# Side-chain changes in a minibinder against a Salinisphaera thioesterase

The site on this Salinisphaera thioesterase posed a problem of mixed chemistry. Its strands and adjoining loops placed hydrophobic side chains among charged and polar ones, so a binder had to cover nonpolar surface while accommodating groups that would otherwise interact with water. All complexes described here were modeled, and all binding outcomes are predictions drawn from those models, not measurements.

Target sequence: MQDTPSEATGWHIHDEQGFAGLVGPIWERWATDDQLVLALELGVRHVNQAGVAQGGLLVTLADRVMGHALRHAVGGEPVTTVQLDTHFMSAGQVGDIVEGRARMTRITRSLAFIDGTITCGDRTLVSARGVWKRLADPDGAAAAAFRQRFIRQ

Starting design: SIEEAFEYENLSGNLRLALDMKIGDDEVVVIAQEDPETGLYEVLQVMDENGNPASIEEAEAALEAEQ

Folding the sequences together gives this model.
């Protein structure tokens, strides 16, 4: 039995802007410095007429947790999704508190390979795997090299 | 030219390559998947350094130019 996420139990609202805010409230907690957990209580606006979670909603949560975990792991550097594969393993229903987690399997100079899961208690709702691109930062080494080629005007 | 290449499997067990390439002055990521019957790779997706879609045809031409 899981309690609803709250600030009193160590959660805070994950990014209320944009699409994440539209889906939300999504709650964020760090179980360790490197173990992000995102949580969402499924409501009637997240499910279809049969009362089960829309697959796209669960994919949204997976994308957010995997990308956010990567961004943290690379010091806040912007990142973007290149590939995201998902398998839907079991249904989510209204009232379920679902949790997203990510595991970096490899981080390279320009890419990252990430596994993700969405769970409710002992049930796995989604298994995910993907590739992210680390984006050029104006102050980063790649951006500096790129600017050098074009500054000589 | 190919800067880095990584083999990986997607969740369905398909063998894929993620390539970090330079095409002219542009940096792109290319995702390709092996056809298990032929062993040859087909380009599925190309993304530029800003995270936007880029030309599959240009990436294929660049890959054909590699020896």
């Amino acid at each position: 039995m899981q309690d609803t996420p709250s600030e009193a139990t160590g959660w805070h609202i994950h990014d209320e802007q944009g699409f994440a805010g539209l889906v939300g409230p999504i709650w964020e907690r760090w179980a360790t410095d490197d173990q992000l957990v995102l949580a969402l209580e499924l409501g009637v606006r997240h499910v279809n007429q049969a009362g089960v979670a829309q697959g796209g909603l669960l994919v949204t949560l997976a994308d957010r947790v995997m990308g956010h975990a990567l961004r943290h792991a690379v010091g806040g550097e912007p990142v973007t999704t290149v590939q995201l594969d998902t398998h839907f393993m079991s249904a989510g229903q209204v009232g379920d508190i679902v949790e997203g987690r990510a595991r970096m399997t490899r981080i390279t100079r320009s890419l990252a390979f990430i596994d993700g899961t969405i769970t409710c208690g002992d049930r796995t709702l989604v298994s995910a795997r993907g590739v992210w691109k680390r984006l050029a930062d104006p102050d980063g080494a790649a951006a500096a090299a790129f600017r050098q080629r074009f500054i000589r005007q | 030219s190919i800067e880095e290449a990584f083999e990986y499997e997607n969740l369905s067990g398909n063998l894929r390559l993620a390539l970090d390439m330079k095409i002219g002055d542009d940096e792109v990521v290319v995702i390709a998947q092996e056809d298990p019957e032929t062993g040859l790779y087909e380009v599925l997706q190309v993304m530029d350094e800003n995270g936007n879609p880029a030309s599959i045809e240009e990436a294929e031409a660049a890959l054909e130019a590699e020896q």

The 67-residue minibinder approached the site with four strands. Each round applied several mutations to the running best and was judged against it. Below, residues numbered 80 or higher belong to the target, and the others to the binder.

## 1. Phe6→Ile and Asn10→Ser

Both positions lay in the binder's first strand. Phe6 packed against target Arg106, Thr108 and Phe113, while Asn10 only grazed Asp85 and Arg129. Predicted binding was essentially unchanged, and the starting design remained the running best.

Ile6 and Ser10 kept the same partners, suggesting that an aromatic ring was not essential at position 6.

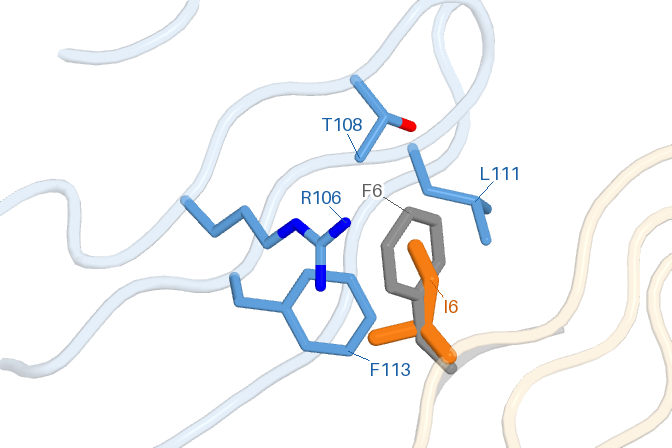
Phe6→Ile beside target Arg106, Thr108, Leu111 and Phe113, with the old side chain gray, the new one orange and target residues blue. Dashes in these pictures mark polar contacts in a single prediction; the text goes by what most predictions agree on, which may be fewer bonds.

## 2. Leu11→Phe, Gln45→Val and Asn50→Asp

Leu11, in a binder loop, rested on target Asp85, Thr86, His87, Ala128 and Arg129. Gln45, in the fourth strand, hydrogen-bonded to Gln83 and the Val82 backbone, and loop residue Asn50 brushed Leu135. The variant was a poorer predicted binder and was dropped.

It could not be placed reliably on the target. Phenylalanine may have fitted the leucine site badly, and valine could not make glutamine's side-chain hydrogen bonds, but these effects were not separable.

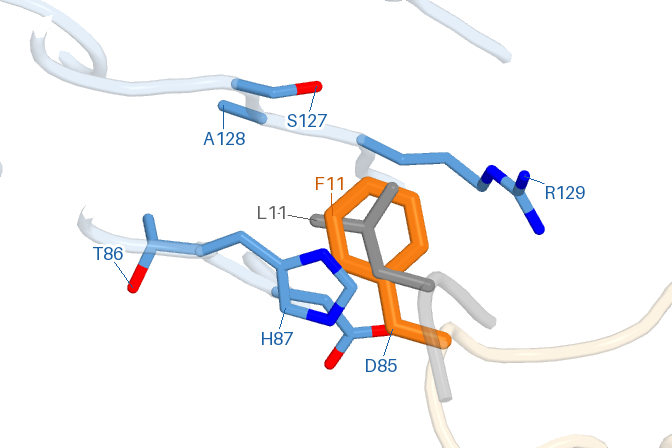
Leu11→Phe with target Asp85, Thr86, His87, Ala128 and Arg129.

## 3. Glu9→Arg and Glu49→Asp

Glu9, in the first strand, made a backbone hydrogen bond to target Arg129. Loop residue Glu49 had only marginal contact with Lys133, Leu135 and Ala136. Together the mutations were predicted to improve binding, and both were carried forward.

Arg9 preserved the backbone bond. Asp49 formed a salt bridge with Lys133 and a backbone-to-backbone hydrogen bond with Ala136, while binder Met47 gained packing on Thr80. The shorter acid plausibly positioned its charge better, although a contribution from Arg9 could not be excluded.

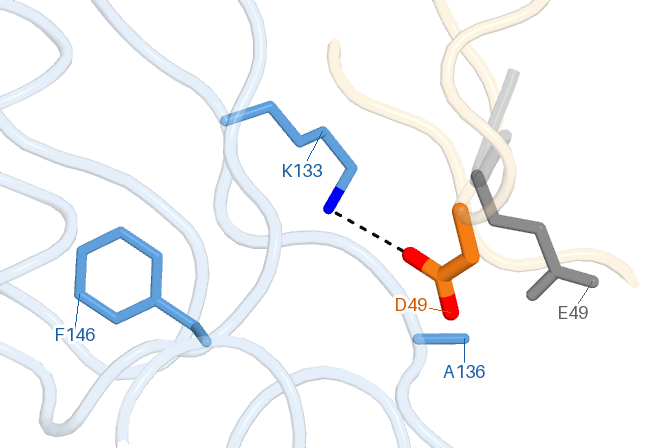
Glu49→Asp near target Lys133, Ala136 and Phe146.

## 4. Phe6→Thr, Val29→Pro and Asp48→Asn

Phe6 covered target Arg106, Thr108, Leu111 and Phe113. Val29, in the third strand, packed on Leu111 and Lys133, which loop residue Asp48 barely reached. This variant was expected to be a much weaker binder and was discarded.

No dependable complex emerged. Proline lacks the backbone NH used in strand pairing and may have distorted the binder's sheet, while threonine offered less packing surface than phenylalanine.

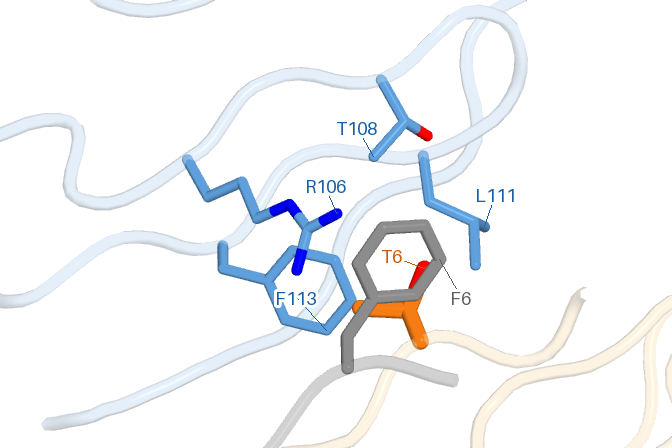
Phe6→Thr with target Arg106, Thr108, Leu111 and Phe113.

## 5. Leu11→Met, Ser12→Gly and Val29→Pro

Leu11 occupied its site between target His87 and Arg129, neighboring Ser12 skimmed His87, and Val29 lay on Leu111 and Lys133. The combination was predicted to impair binding severely, so the running best stood.

The binder's placement was again uncertain. Proline was a suspect shared with round 4, though methionine and glycine could also have loosened the loop.

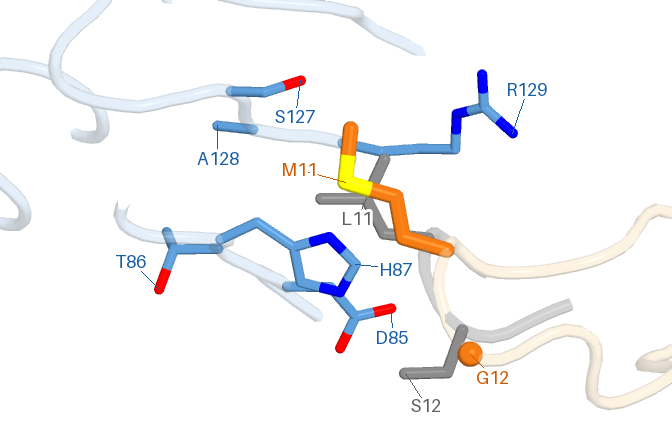
Leu11→Met and Ser12→Gly, laid onto the earlier design's pose, near target Asp85, His87 and Arg129.

## 6. Gln45→His and Asp49→Glu

Gln45 packed on target Val82 and hydrogen-bonded to its backbone and to Gln83. Asp49 engaged Lys133 and Ala136. The result was expected to be a weaker binder, and neither mutation was kept.

His45 barely met Val82, and Glu49 retained only a glancing contact with Leu135. A salt bridge from binder Glu3 to Arg109 also disappeared, though Leu11 gained a backbone bond to Asp85. Glutamate again missed the bridge to Lys133, suggesting that length mattered as well as charge.

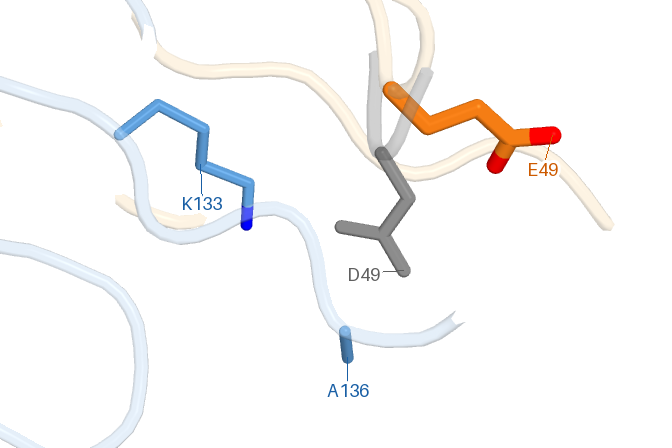
Asp49→Glu beside target Lys133 and Ala136.

## 7. Phe6→His, Asp20→Asn and Met47→Gln

Phe6 sat on the patch around target Phe113. Asp20, in the second strand, formed a salt bridge with Arg109 and a hydrogen bond with Ser110, and Met47, in the fourth, packed on Thr80 and Val82. This variant was a better predicted binder and became the running best.

The binder shifted on the target. His6 hydrogen-bonded to Arg106 while still packing on Thr108 and Phe113, and Gln47 bonded to the Thr81 backbone while packing on Val82. Asn20 only brushed Ser110 and Lys133, but binder Glu4 gained hydrogen bonds to Thr108 and Ser110. These additions apparently outweighed the loss of the Arg109 bridges from positions 3 and 20 and of the Asp49 bond to Ala136.

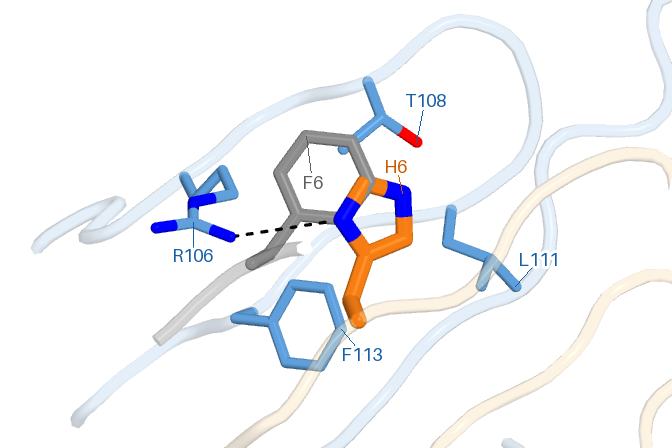
Phe6→His with target Arg106, Thr108, Leu111 and Phe113.

## 8. Glu4→Ala and Ala18→Asn

Glu4, in the first strand, hydrogen-bonded to target Thr108 and Ser110 and formed a salt bridge with Arg109. Ala18, in the second, packed on Phe113. Predicted binding fell sharply, and the pair was rejected.

The model gave no trustworthy arrangement. Alanine could not reproduce the carboxylate's bonds, and asparagine put a larger, polar group where a methyl had met an aromatic ring. Either might have been responsible.

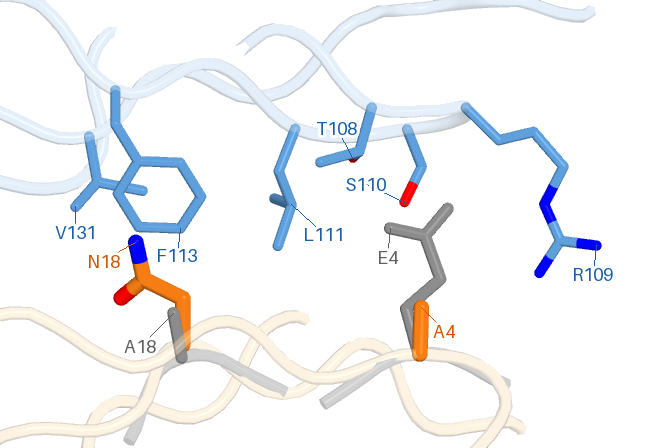
Glu4→Ala and Ala18→Asn, laid onto the earlier design's pose, near target Thr108, Arg109, Ser110 and Phe113.

## 9. Glu7→Gln, Leu11→Gly and Glu27→Asn

Glu7, in the first strand, scarcely contacted target Arg106. Leu11 filled its usual site and bonded through its backbone to Asp85, and Glu27, in the third strand, paired with Lys133. The variant was a far poorer predicted binder and was set aside.

Its position on the target was unresolved. Removing both the leucine side chain and the charge facing Lys133 probably weakened separate parts of the interface.

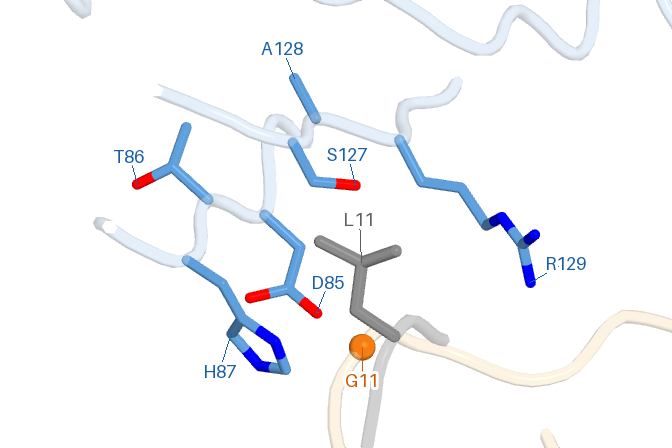
Leu11→Gly, laid onto the earlier design's pose, with target Asp85, Thr86, His87, Ala128 and Arg129.

## 10. Ala18→Ser and Asp49→Glu

Ala18 lay against target Phe113, and Asp49 formed a salt bridge with Lys133. These mutations were predicted to impair binding greatly and were not retained.

No reliable pose was found, despite the conservative chemistry. A hydroxyl may have suited the Phe113 ring poorly, and the longer acid may have missed Lys133 as before.

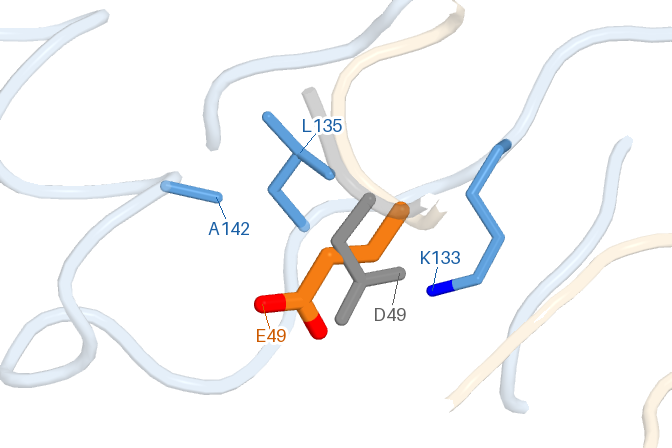
Asp49→Glu, laid onto the earlier design's pose, near target Lys133, Leu135 and Ala142.

## 11. Glu4→His, Asn10→Lys and Leu11→Ser

Glu4 held the target loop from Thr108 to Ser110, Asn10 grazed Asp85 and Arg129, and Leu11 packed beside His87 and Ala128. A much weaker binder was expected from this set, leaving the running best unchanged.

The complex could not be modeled with confidence. Losing the carboxylate and the hydrophobic leucine together was a plausible cause, and it obscured any effect of Lys10.

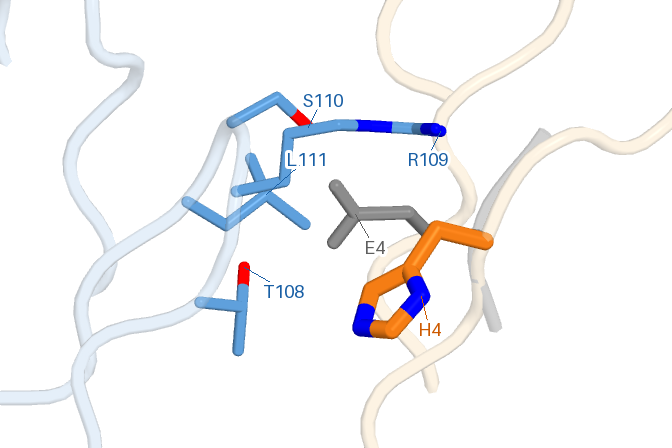
Glu4→His, laid onto the earlier design's pose, beside target Thr108, Arg109, Ser110 and Leu111.

## 12. Asn10→Asp, Leu19→Ala, Gln45→His and Val46→Ala

Asn10 lightly touched target Asp85 and Arg129, while Gln45 bonded to Val82 and Gln83. Leu19 and Val46, in the second and fourth strands, had no persistent target contacts. The variant was expected to be a stronger binder, and all four mutations were adopted.

Asp10 made a backbone hydrogen bond to Arg129, despite lying near the like charge of Asp85. Ala19 brushed Leu111, His45 brushed Val82, and Ala46 remained out of contact. Binder Tyr8 gained a hydrogen bond to Gln83, and Asn20 packed on Ser110 and Lys133. Meanwhile, Arg16 lost its bond to Gln83, Glu27 its salt bridge and Val29 its packing on Leu111. This mixed exchange did not clearly explain the gain, but it showed that Gln45 was replaceable in this setting.

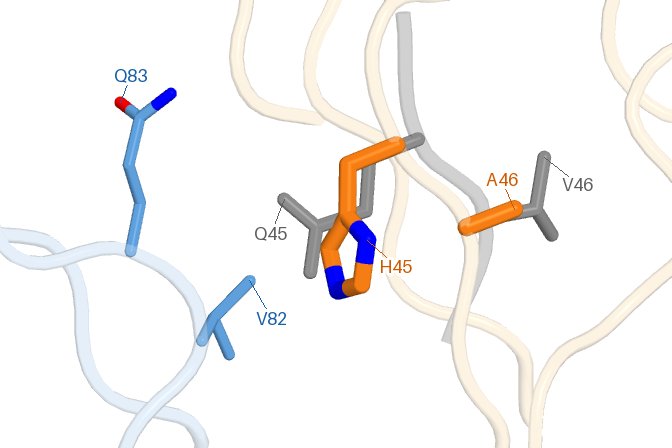
Gln45→His and Val46→Ala near target Val82 and Gln83.

## 13. Ala19→Arg and Glu27→Lys

Ala19 had slight contact with target Leu111, as did Glu27 with Lys133. The pair made a far poorer predicted binder and was abandoned.

Arg19 found no steady partner and Lys27 still grazed Lys133, while binder Asn20 gained hydrogen bonds to Ser110 and Lys133. The contacts alone did not account for so large a decline. Added positive charge near Lys133 may have been unfavorable.

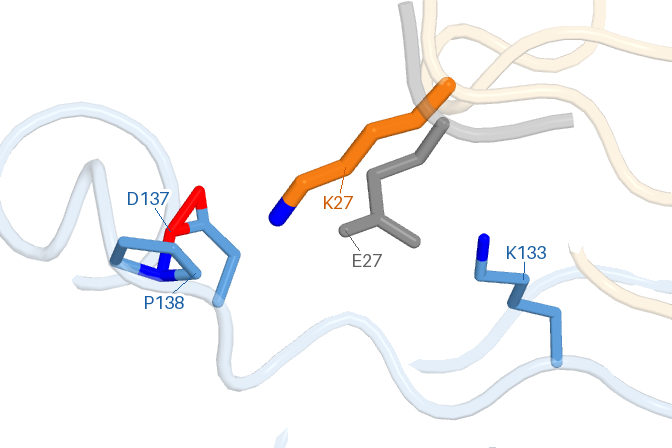
Glu27→Lys near target Lys133, Asp137 and Pro138.

## 14. Glu3→Leu and Gln47→Met

Glu3, in the first strand, barely reached target Arg109. Gln47 packed on Val82 and bonded to the Thr81 backbone. The variant was expected to bind about as well as the running best and did not replace it.

Leu3 stayed peripheral, and Met47 kept the packing without the hydrogen bond. New bonds from Asn20 to Ser110 and from His45 to the Val82 backbone, plus a restored Glu27 bridge to Lys133, may have compensated.

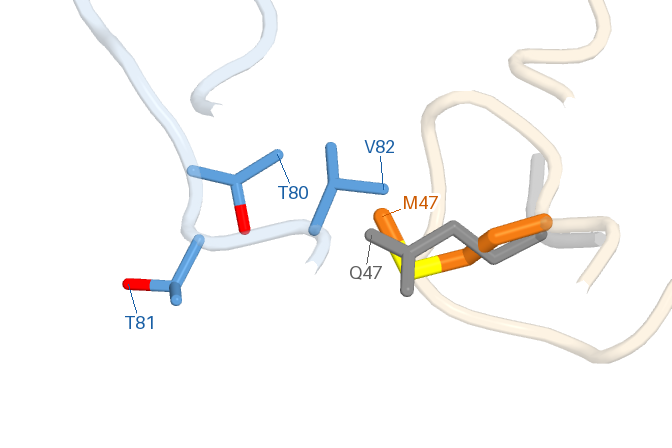
Gln47→Met with target Thr80, Thr81 and Val82.

## 15. Glu4→Leu and Gln47→Arg

Glu4 hydrogen-bonded to target Thr108 and to both the side chain and backbone of Ser110, while Gln47 engaged Thr81 and Val82. The mutations were predicted to impair binding heavily and went no further.

No convincing binding mode remained. Leucine's side chain could accept no hydrogen bonds, and arginine may have been too long or too charged for the Val82 site.

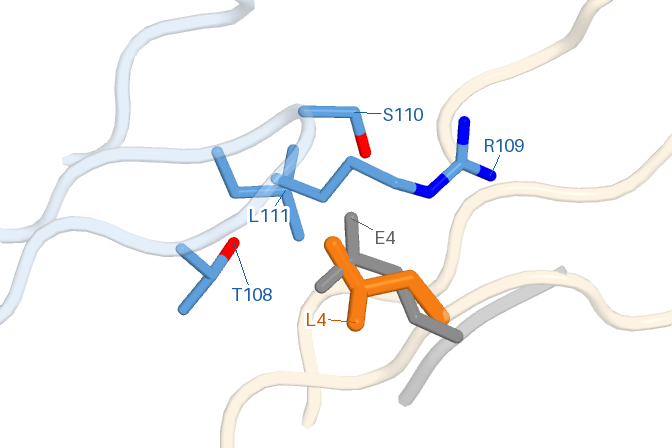
Glu4→Leu, laid onto the earlier design's pose, beside target Thr108, Arg109, Ser110 and Leu111.

## 16. Glu3→Leu, Leu40→Lys and Pro53→Ala

Glu3 skimmed target Arg109, whereas Leu40, in the fourth strand, and Pro53, in a loop, made no lasting target contact. This combination gave a better predicted binder and became the running best.

None of the new residues contacted the target steadily. Elsewhere, Asn20 bonded to Ser110, and Glu27 bridged to Lys133 and packed on Ala136. The benefit was presumably indirect, and the contacts did not reveal which mutation supplied it.

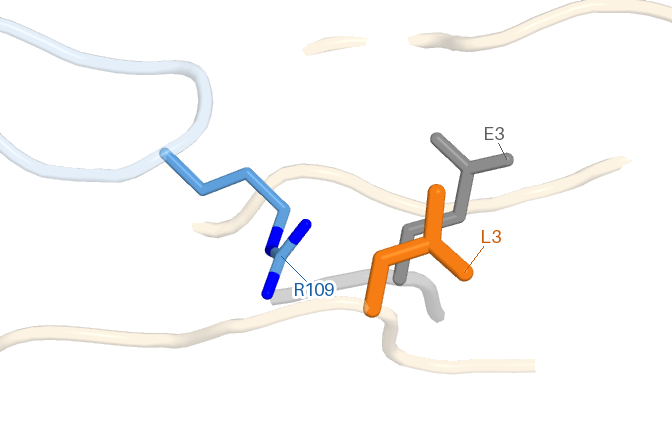
Glu3→Leu near target Arg109.

## 17. Glu4→His, Ser12→Val, Glu27→Asn and Gln47→Phe

All the original residues made polar contacts with the target: Glu4 with Thr108 and Ser110, Ser12 with His87, Glu27 with Lys133, and Gln47 with the Thr81 backbone. The variant was expected to be a far weaker binder and was rejected.

It adopted no credible pose, probably because polar interactions were disturbed across the whole interface at once.

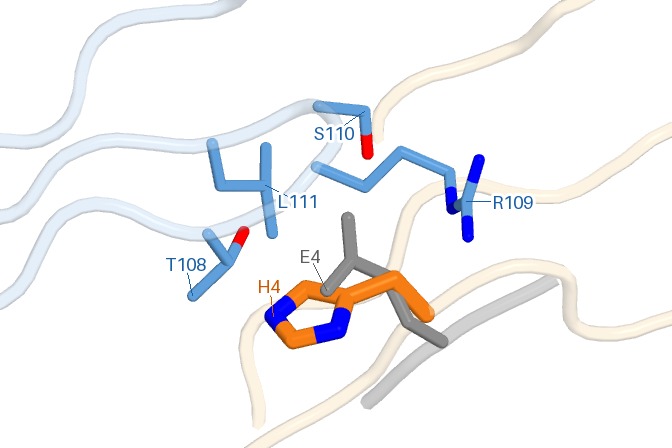
Glu4→His, laid onto the earlier design's pose, with target Thr108, Arg109, Ser110 and Leu111.

## The final design

The best design overall came from round 16 and combined the mutations of rounds 3, 7, 12 and 16. It was a far better predicted binder than the starting design, and its interface was modeled with confidence.

Final sequence: SILEAHEYRDLSGNLRLAANMKIGDDEVVVIAQEDPETGKYEVLHAQDDNGNAASIEEAEAALEAEQ

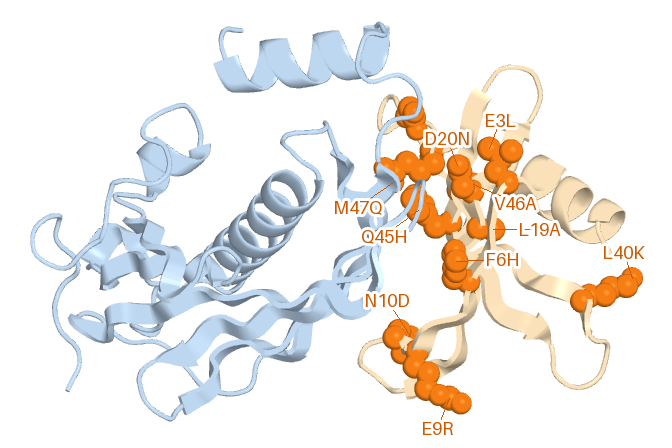
The whole final complex, with the target pale blue, the binder pale orange and side chains that differ from the start as orange spheres.

## What the predictions favor at this site

No mutation was tested alone, so these preferences are inferences. The binder's first strand and following loop carried much of the modeled interface. The predictions favored glutamate at position 4, bonding to target Thr108 and Ser110, and leucine at position 11, packed beside His87, Ala128 and Arg129. Every variant that replaced either was a poorer predicted binder. Between them, His6 and Tyr8 paired packing on Phe113 with hydrogen bonds to Arg106 and Gln83, respectively, while positions 9 and 10 bound Arg129 through their backbones.

Small or branched nonpolar residues suited the hydrophobic surface: Ala18 on target Phe113, Val29 on Val82 and Leu111, and Ile31 on Val82 and Val131. Position 47 accommodated glutamine or methionine against Val82. Target Lys133 was best served by acids, with glutamate at 27 and the shorter aspartate at 49, alongside a neutral Asn20 that bonded to Ser110.

The predictions argued against proline at 29, polar residues at 18, loss or reversal of the charge at 27, a longer acid at 49, and arginine or phenylalanine at 47. Overall, they favored closely fitted nonpolar side chains surrounded by polar groups of the right length to reach their partners.